Client: The target is the C-terminal knotted domain of ketol-acid reductoisomerase (NADP(+)) from Sulfurisphaera tokodaii.

Target: TFKEETETDLFGEQVDLVGGITQLMRTAFQVLVEAGYQPEIAYYETINEMKMIVDLIYEKGFTGMLKAVSETAKYGGFTAGKYVINEDVKKRMKEVLDRIRSGKFAEEWIEEYNKGAPTLVNGMKEVENSLEEQVGRQIREISLRG

Starting minibinder: GDNLDGYTPEEKRLHFKFQTEKPFQKTKFLLLVAMLHTDNLYQEMKDKDPEAAAELQRTLRELRRAHDAVDAAEQAFKAAH

Backbone model:
Amino acid sequence: TFKEETETDLFGEQVDLVGGITQLMRTAFQVLVEAGYQPEIAYYETINEMKMIVDLIYEKGFTGMLKAVSETAKYGGFTAGKYVINEDVKKRMKEVLDRIRSGKFAEEWIEEYNKGAPTLVNGMKEVENSLEEQVGRQIREISLRG
Amino acid sequence: GDNLDGYTPEEKRLHFKFQTEKPFQKTKFLLLVAMLHTDNLYQEMKDKDPEAAAELQRTLRELRRAHDAVDAAEQAFKAAH
Repeated sequence: TFKEETETDLFGEQVDLVGGITQLMRTAFQVLVEAGYQPEIAYYETINEMKMIVDLIYEKGFTGMLKAVSETAKYGGFTAGKYVINEDVKKRMKEVLDRIRSGKFAEEWIEEYNKGAPTLVNGMKEVENSLEEQVGRQIREISLRG
Repeated sequence: GDNLDGYTPEEKRLHFKFQTEKPFQKTKFLLLVAMLHTDNLYQEMKDKDPEAAAELQRTLRELRRAHDAVDAAEQAFKAAH
């Protein structure tokens, strides 16, 4: 139904496609840089390379992706992945869905809009000024320089 | 190496392809990082030491050629597999 499509679209973009994946990538980047790793290497490993994995999932599913990667990647994925994305995360995702279904998200969005969208403005500035975005810009620029 | 017992021929081919393509992607990225750092050195040296700056510009051209050569090798691998 239209209601089901609207609610699932909001849910997917909030916890996964826009919110979740970008926060995961940026958080992983930050952990590596804070640990002293070179920012460009941290960017490659936690942000840039994600495309290769997503493309495998799209073309061959999770099983195909898992069979394409090394055994150490599978083991680390099954152990560390479940530790990081755990039942507490699932509970928080359910709360996000409840806020969508109850109209609470829509109510907060209307209030946000009426205030001049400060969350959007500040969020965009935070991303624009982040180290991971600066590294990405530098890499994209040097790649295109003819 | 990895244990591929029970994989179909297609699954073995995909594993081989990914395990080969991943190093190509990383090598190209590391060459871009080397180019970025070399360019930073060039910008620092261009007004201080013109001879060093000229060598750094040559280095930048060599790094871009290396990046493009790795890319060409990757494309040839993809076409064959």

Consultant: All structures and binding outcomes here are computed predictions, not measurements.

Client: What happens with p.Lys22Arg and p.His67Phe in the binder?

Consultant: Predicted binding stays about the same. Arg22 keeps the salt bridge to target Glu49 and adds contact with target Met52, while position 67 has no steady partner either way. The starting design remains the parent, the best so far, on which changes are made.

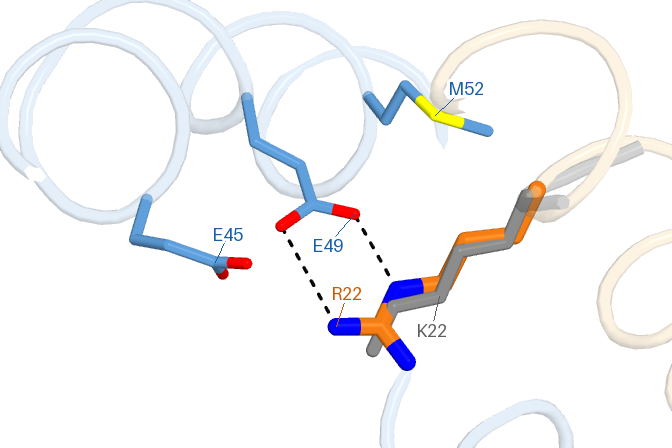
Binder p.Lys22Arg, old side chain gray and new orange, with target Glu45, Glu49 and Met52 in blue. The close-ups each come from a single predicted structure, whose polar contacts are dashed; the text goes by what most predictions agree on, which may be fewer bonds.

Client: And p.Glu11Asp with p.Phe29Tyr?

Consultant: They are expected to make little difference, so the parent stays. Asp11 still pairs with target Lys67. Tyr29 keeps the ring against target Tyr43, Tyr44, Asn48 and Ile139 and adds a hydrogen bond to the target's Glu40 backbone, but binder Arg64 loses hydrogen bonds elsewhere.

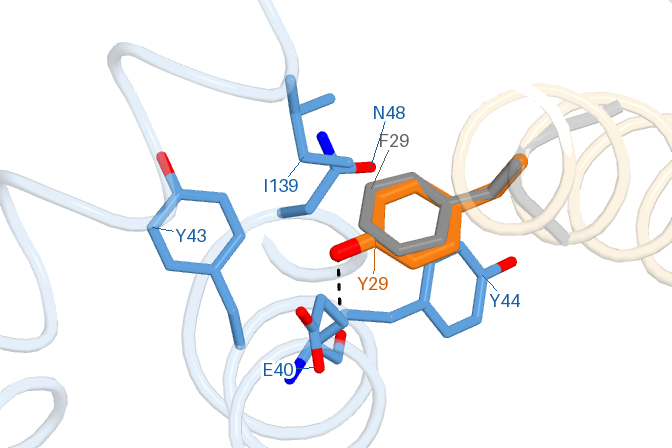
Binder p.Phe29Tyr with target Glu40, Tyr43, Tyr44, Asn48 and Ile139.

Client: What about p.Phe18Leu?

Consultant: It is predicted to weaken binding and is dropped. Leucine touches the same target residues, Met52, Leu56, Ala68 and Val69, so the contacts alone don't explain the loss. The larger, flat ring may fill this hydrophobic patch better.

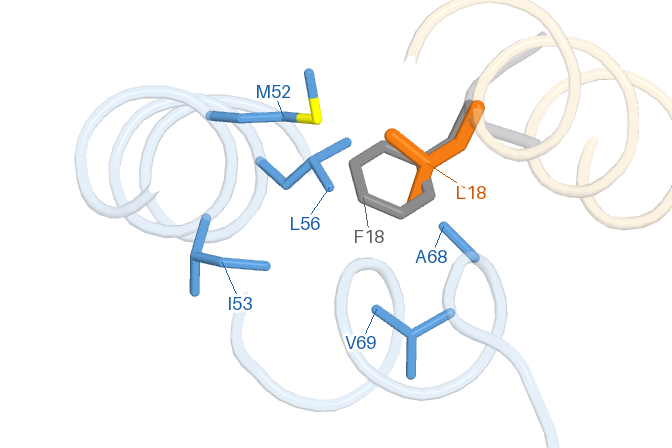
Binder p.Phe18Leu with target Met52, Ile53, Leu56, Ala68 and Val69.

Client: How does p.Tyr7Ser fare?

Consultant: This change is expected to hurt, so Tyr7 stays. From a binder loop, the tyrosine lies against target Lys67 and hydrogen-bonds to its backbone. Serine holds no lasting contact, probably because it is too short to reach.

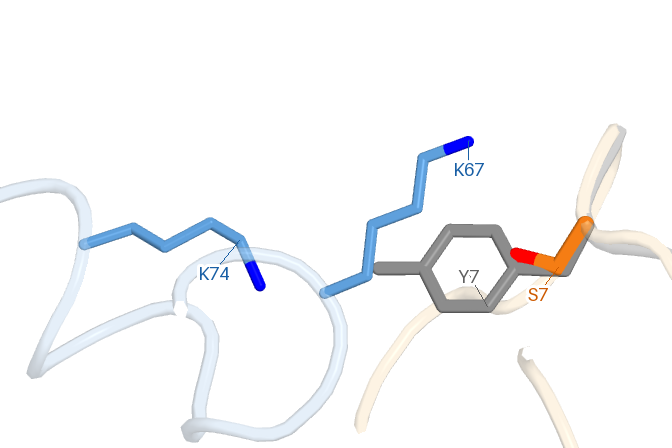
Binder p.Tyr7Ser with target Lys67 and Lys74.

Client: What does p.Glu11Asp do alone?

Consultant: Predicted binding is essentially unchanged, and the parent stands. Either acid, on the binder's first helix, forms a salt bridge with target Lys67, which suggests that the pairing tolerates a shorter side chain.

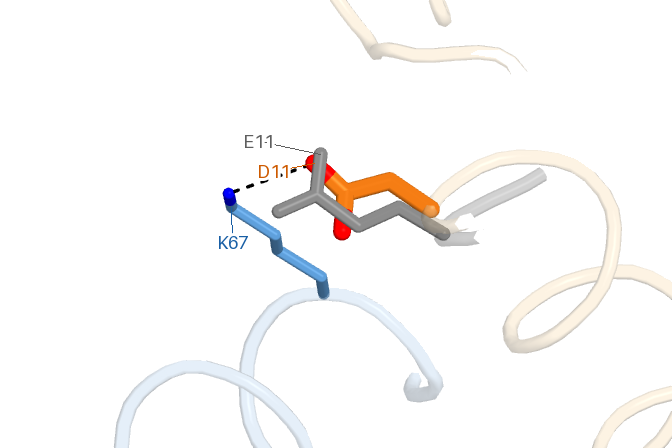
Binder p.Glu11Asp with target Lys67.

Client: And p.Glu11Asp together with p.Lys22Arg?

Consultant: The pair is expected neither to help nor to hurt, and isn't kept. Both changes preserve charge, and the salt bridges to target Lys67 and Glu49 persist.

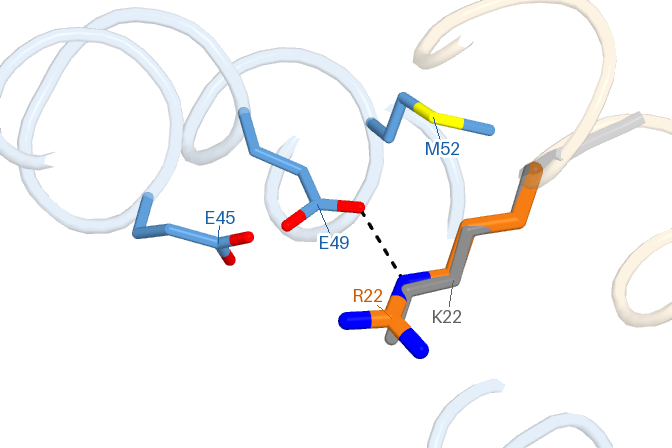
Binder p.Lys22Arg with target Glu45, Glu49 and Met52.

Client: What comes of p.Asp2Gln with p.Tyr7Trp?

Consultant: Together they are predicted to weaken binding, so both are dropped. Gln2 removes a negative charge near target Glu71 and hydrogen-bonds to target Lys74, but gives up the target's Ser70 and the bond to the Glu71 backbone. Trp7 still leans on target Lys67 without bonding to its backbone. Losing these loop anchors may be the cost, though neither change can be blamed alone.

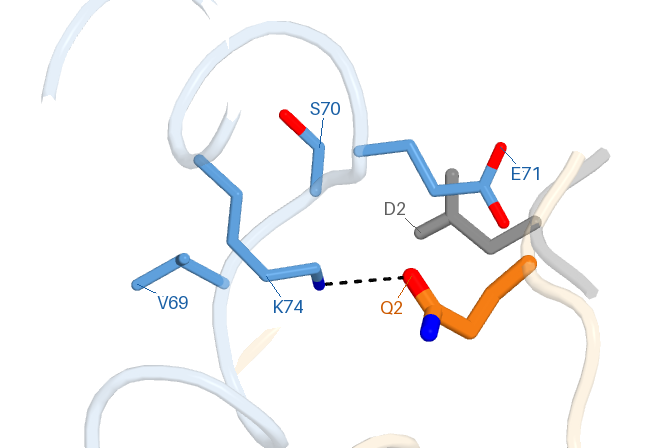
Binder p.Asp2Gln with target Val69, Ser70, Glu71 and Lys74.

Client: How about p.Arg64Glu?

Consultant: Little effect on binding is predicted, and the parent stays. Arg64, on the binder's second helix, hydrogen-bonds to the backbone of target Ile142, Ser143 and Arg145. Glu64 bonds to that of target Gly146 instead. Even reversed charge is tolerated, so this end of the target appears undemanding.

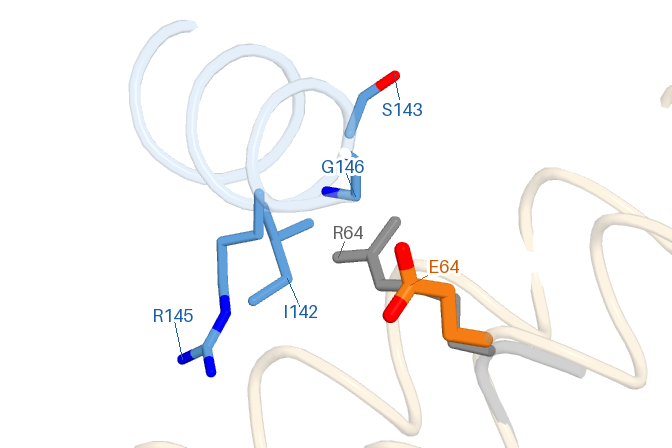
Binder p.Arg64Glu with target Ile142, Ser143, Arg145 and Gly146.

Client: What about the design with p.Lys22Arg and p.Pro23Lys?

Consultant: That combination is predicted to strengthen binding and becomes the parent. Arg22 keeps the salt bridge to target Glu49 and rests against target Met52, as it did earlier without benefit. Position 23 has no steady target contact before or after. Proline lacks the backbone amide hydrogen that helices use, so replacing it may settle the first helix, but this design doesn't separate the changes.

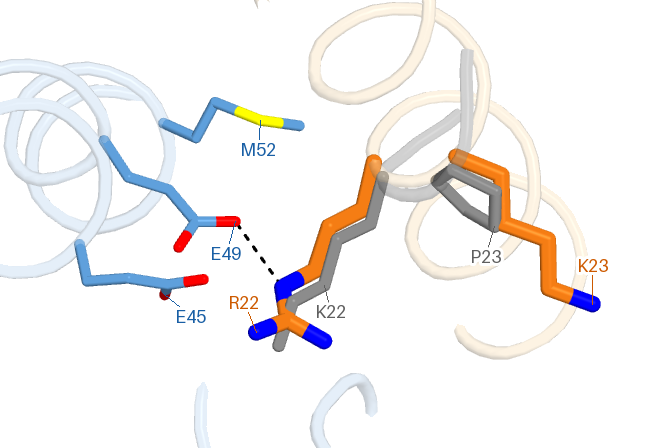
Binder p.Lys22Arg and p.Pro23Lys with target Glu45, Glu49 and Met52.

Client: On that parent, what do p.Asn40Gln and p.His67Phe do?

Consultant: They leave expected binding about level and aren't carried forward. The longer Gln40 only grazes target Gln138, where asparagine had no steady contact, and binder position 67 still doesn't engage the target.

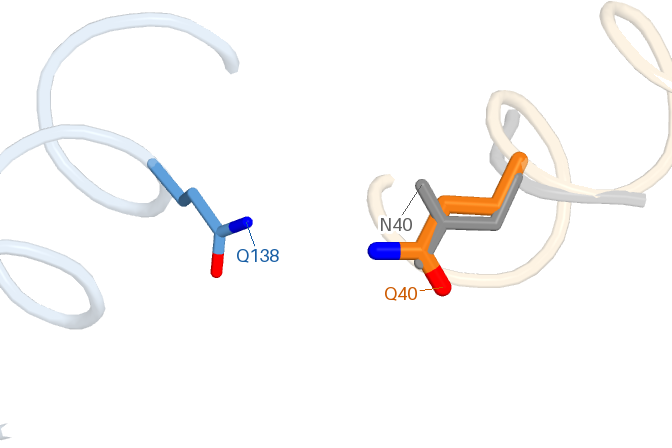
Binder p.Asn40Gln with target Gln138.

Client: And p.Lys26Ala with p.Leu36His?

Consultant: These are expected to hurt, and the parent stands. Ala26 keeps its hold on target Tyr44 but cannot form lysine's salt bridge to target Glu45. His36 stays against target Gln138 and adds a hydrogen bond there, while neighbouring binder His37 loses its bond to target Glu40. Either loss could matter.

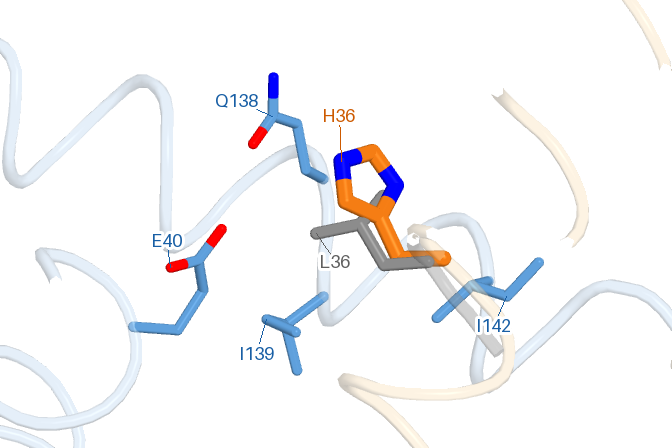
Binder p.Leu36His with target Glu40, Gln138, Ile139 and Ile142.

Client: How do p.Gln25Phe and p.Phe29Val fare?

Consultant: They are predicted to weaken binding greatly and are discarded. Phe25 reaches target Tyr44 and Glu49 as well as Met52. Val29, however, retains only target Tyr44, losing Tyr43, Asn48 and Ile139. A small branched side chain probably can't span that surface as a ring does, though Phe25 may share the blame.

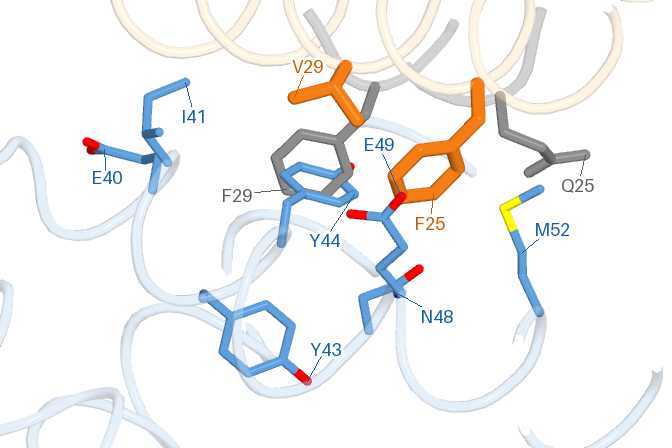
Binder p.Phe29Val and p.Gln25Phe with target Tyr43, Tyr44, Asn48, Glu49 and Met52.

Client: What about p.Arg22Lys with p.Met45Glu?

Consultant: This pair is expected to help slightly, making a new parent. The restored Lys22 only brushes target Tyr44, Glu49 and Met52, without arginine's salt bridge, and binder position 45 has no steady target partner either way. Binder Phe29 gains contact with target Glu40, but the contacts don't clearly explain the result.

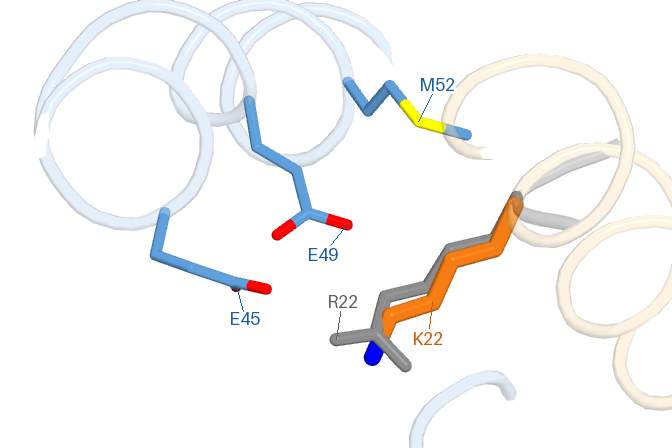
Binder p.Arg22Lys with target Glu45, Glu49 and Met52.

Client: And p.Tyr42Trp with p.Glu45Met?

Consultant: No real shift in binding is predicted, so the parent keeps Tyr42 and Glu45. Both positions lie on the first helix without steadily touching the target. Since methionine returns at no evident cost, albeit alongside Trp42, binder Glu45 is hard to credit for the previous gain.

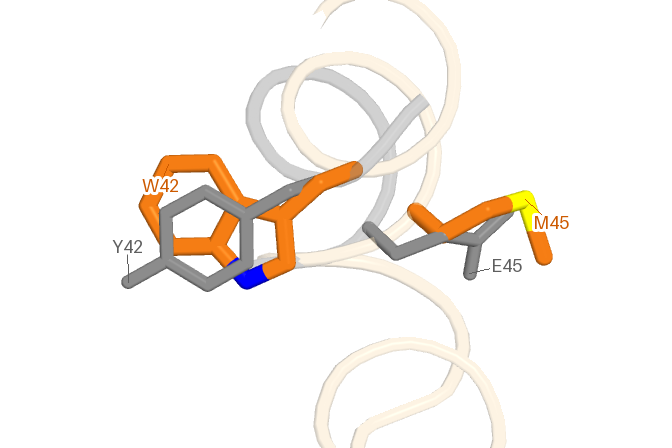
Binder p.Tyr42Trp and p.Glu45Met, with no target residue near enough to draw.

Client: What do p.Phe18Tyr and p.Met35Leu do?

Consultant: Binding is expected to hold about steady, and neither is kept. Tyr18 covers the same hydrophobic patch as phenylalanine, consistent with a ring suiting that spot. Leu35 only skims target Ile142, which methionine rested against.

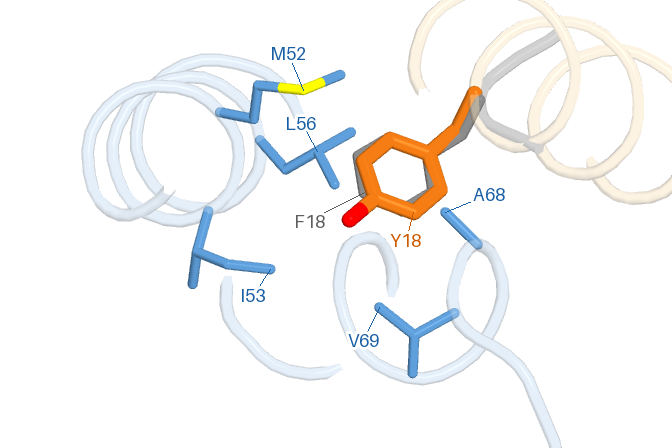
Binder p.Phe18Tyr with target Met52, Ile53, Leu56, Ala68 and Val69.

Client: How about p.Pro50Gly?

Consultant: It is predicted to strengthen binding slightly, and this design becomes the parent. Neither residue at this binder loop position makes steady target contact, so contacts offer no explanation. Glycine's flexibility might let the helices settle differently.

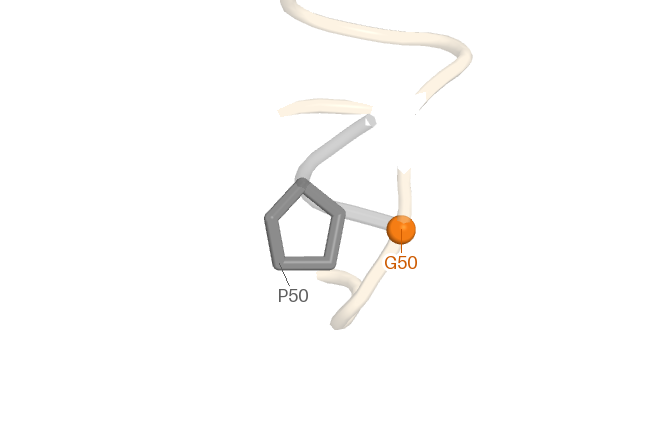
Binder p.Pro50Gly, the old binder laid onto the new pose, with no target residue near enough to draw.

Client: And p.Lys22Arg by itself?

Consultant: Predicted binding hardly moves, so Lys22 stays. Arginine regains the salt bridge to target Glu49 and closer contact with target Met52, showing that added contacts need not bring a gain. This also suggests that p.Pro23Lys drove the earlier improvement, although it never appears as a lone change.

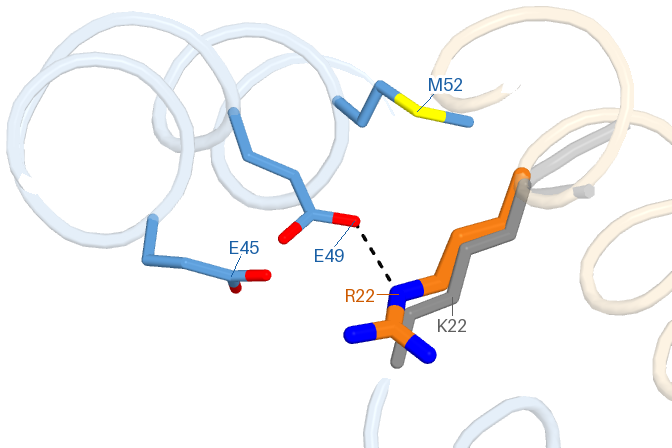
Binder p.Lys22Arg with target Glu45, Glu49 and Met52.

Client: Which design is best overall?

Consultant: The one carrying p.Pro23Lys, p.Met45Glu and p.Pro50Gly, which together are predicted to strengthen binding greatly over the start, with a confidently modelled interface.

Its sequence: GDNLDGYTPEEKRLHFKFQTEKKFQKTKFLLLVAMLHTDNLYQEEKDKDGEAAAELQRTLRELRRAHDAVDAAEQAFKAAH

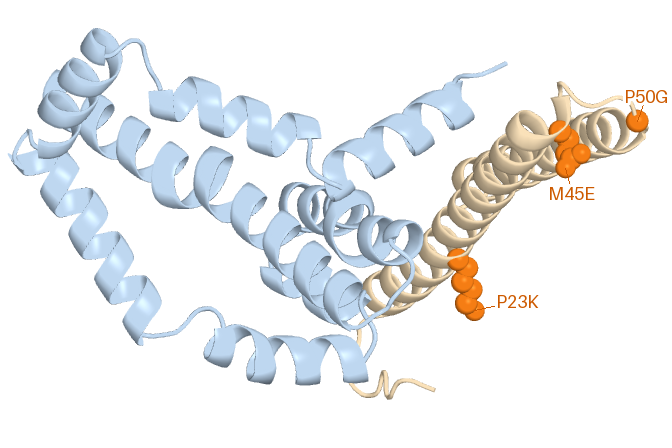
The final complex, target pale blue and binder pale orange, with side chains that differ from the start as orange spheres.

Client: So what does this target want from a binder?

Consultant: The predictions favor a long helix presenting aromatic rings, phenylalanine or tyrosine, at positions 18 and 29. The first meets target Met52, Leu56, Ala68 and Val69, and the second meets target Tyr43, Tyr44, Asn48 and Ile139. They also favor keeping Tyr7 and an acid at 11 against target Lys67. Asp2 by target Glu71, Lys26 by target Glu45 and Leu36 by target Gln138 look worth retaining, though that evidence comes from paired changes. Binder position 22 accepts lysine or arginine, and 64 accepts arginine or glutamate.

They argue against leucine at 18, serine at 7 and, less certainly, tryptophan at 7 or valine at 29. None of the retained changes steadily touches the target, so the predictions favor preserving the binding face while adjusting the scaffold behind it, particularly by replacing the prolines at 23 and 50.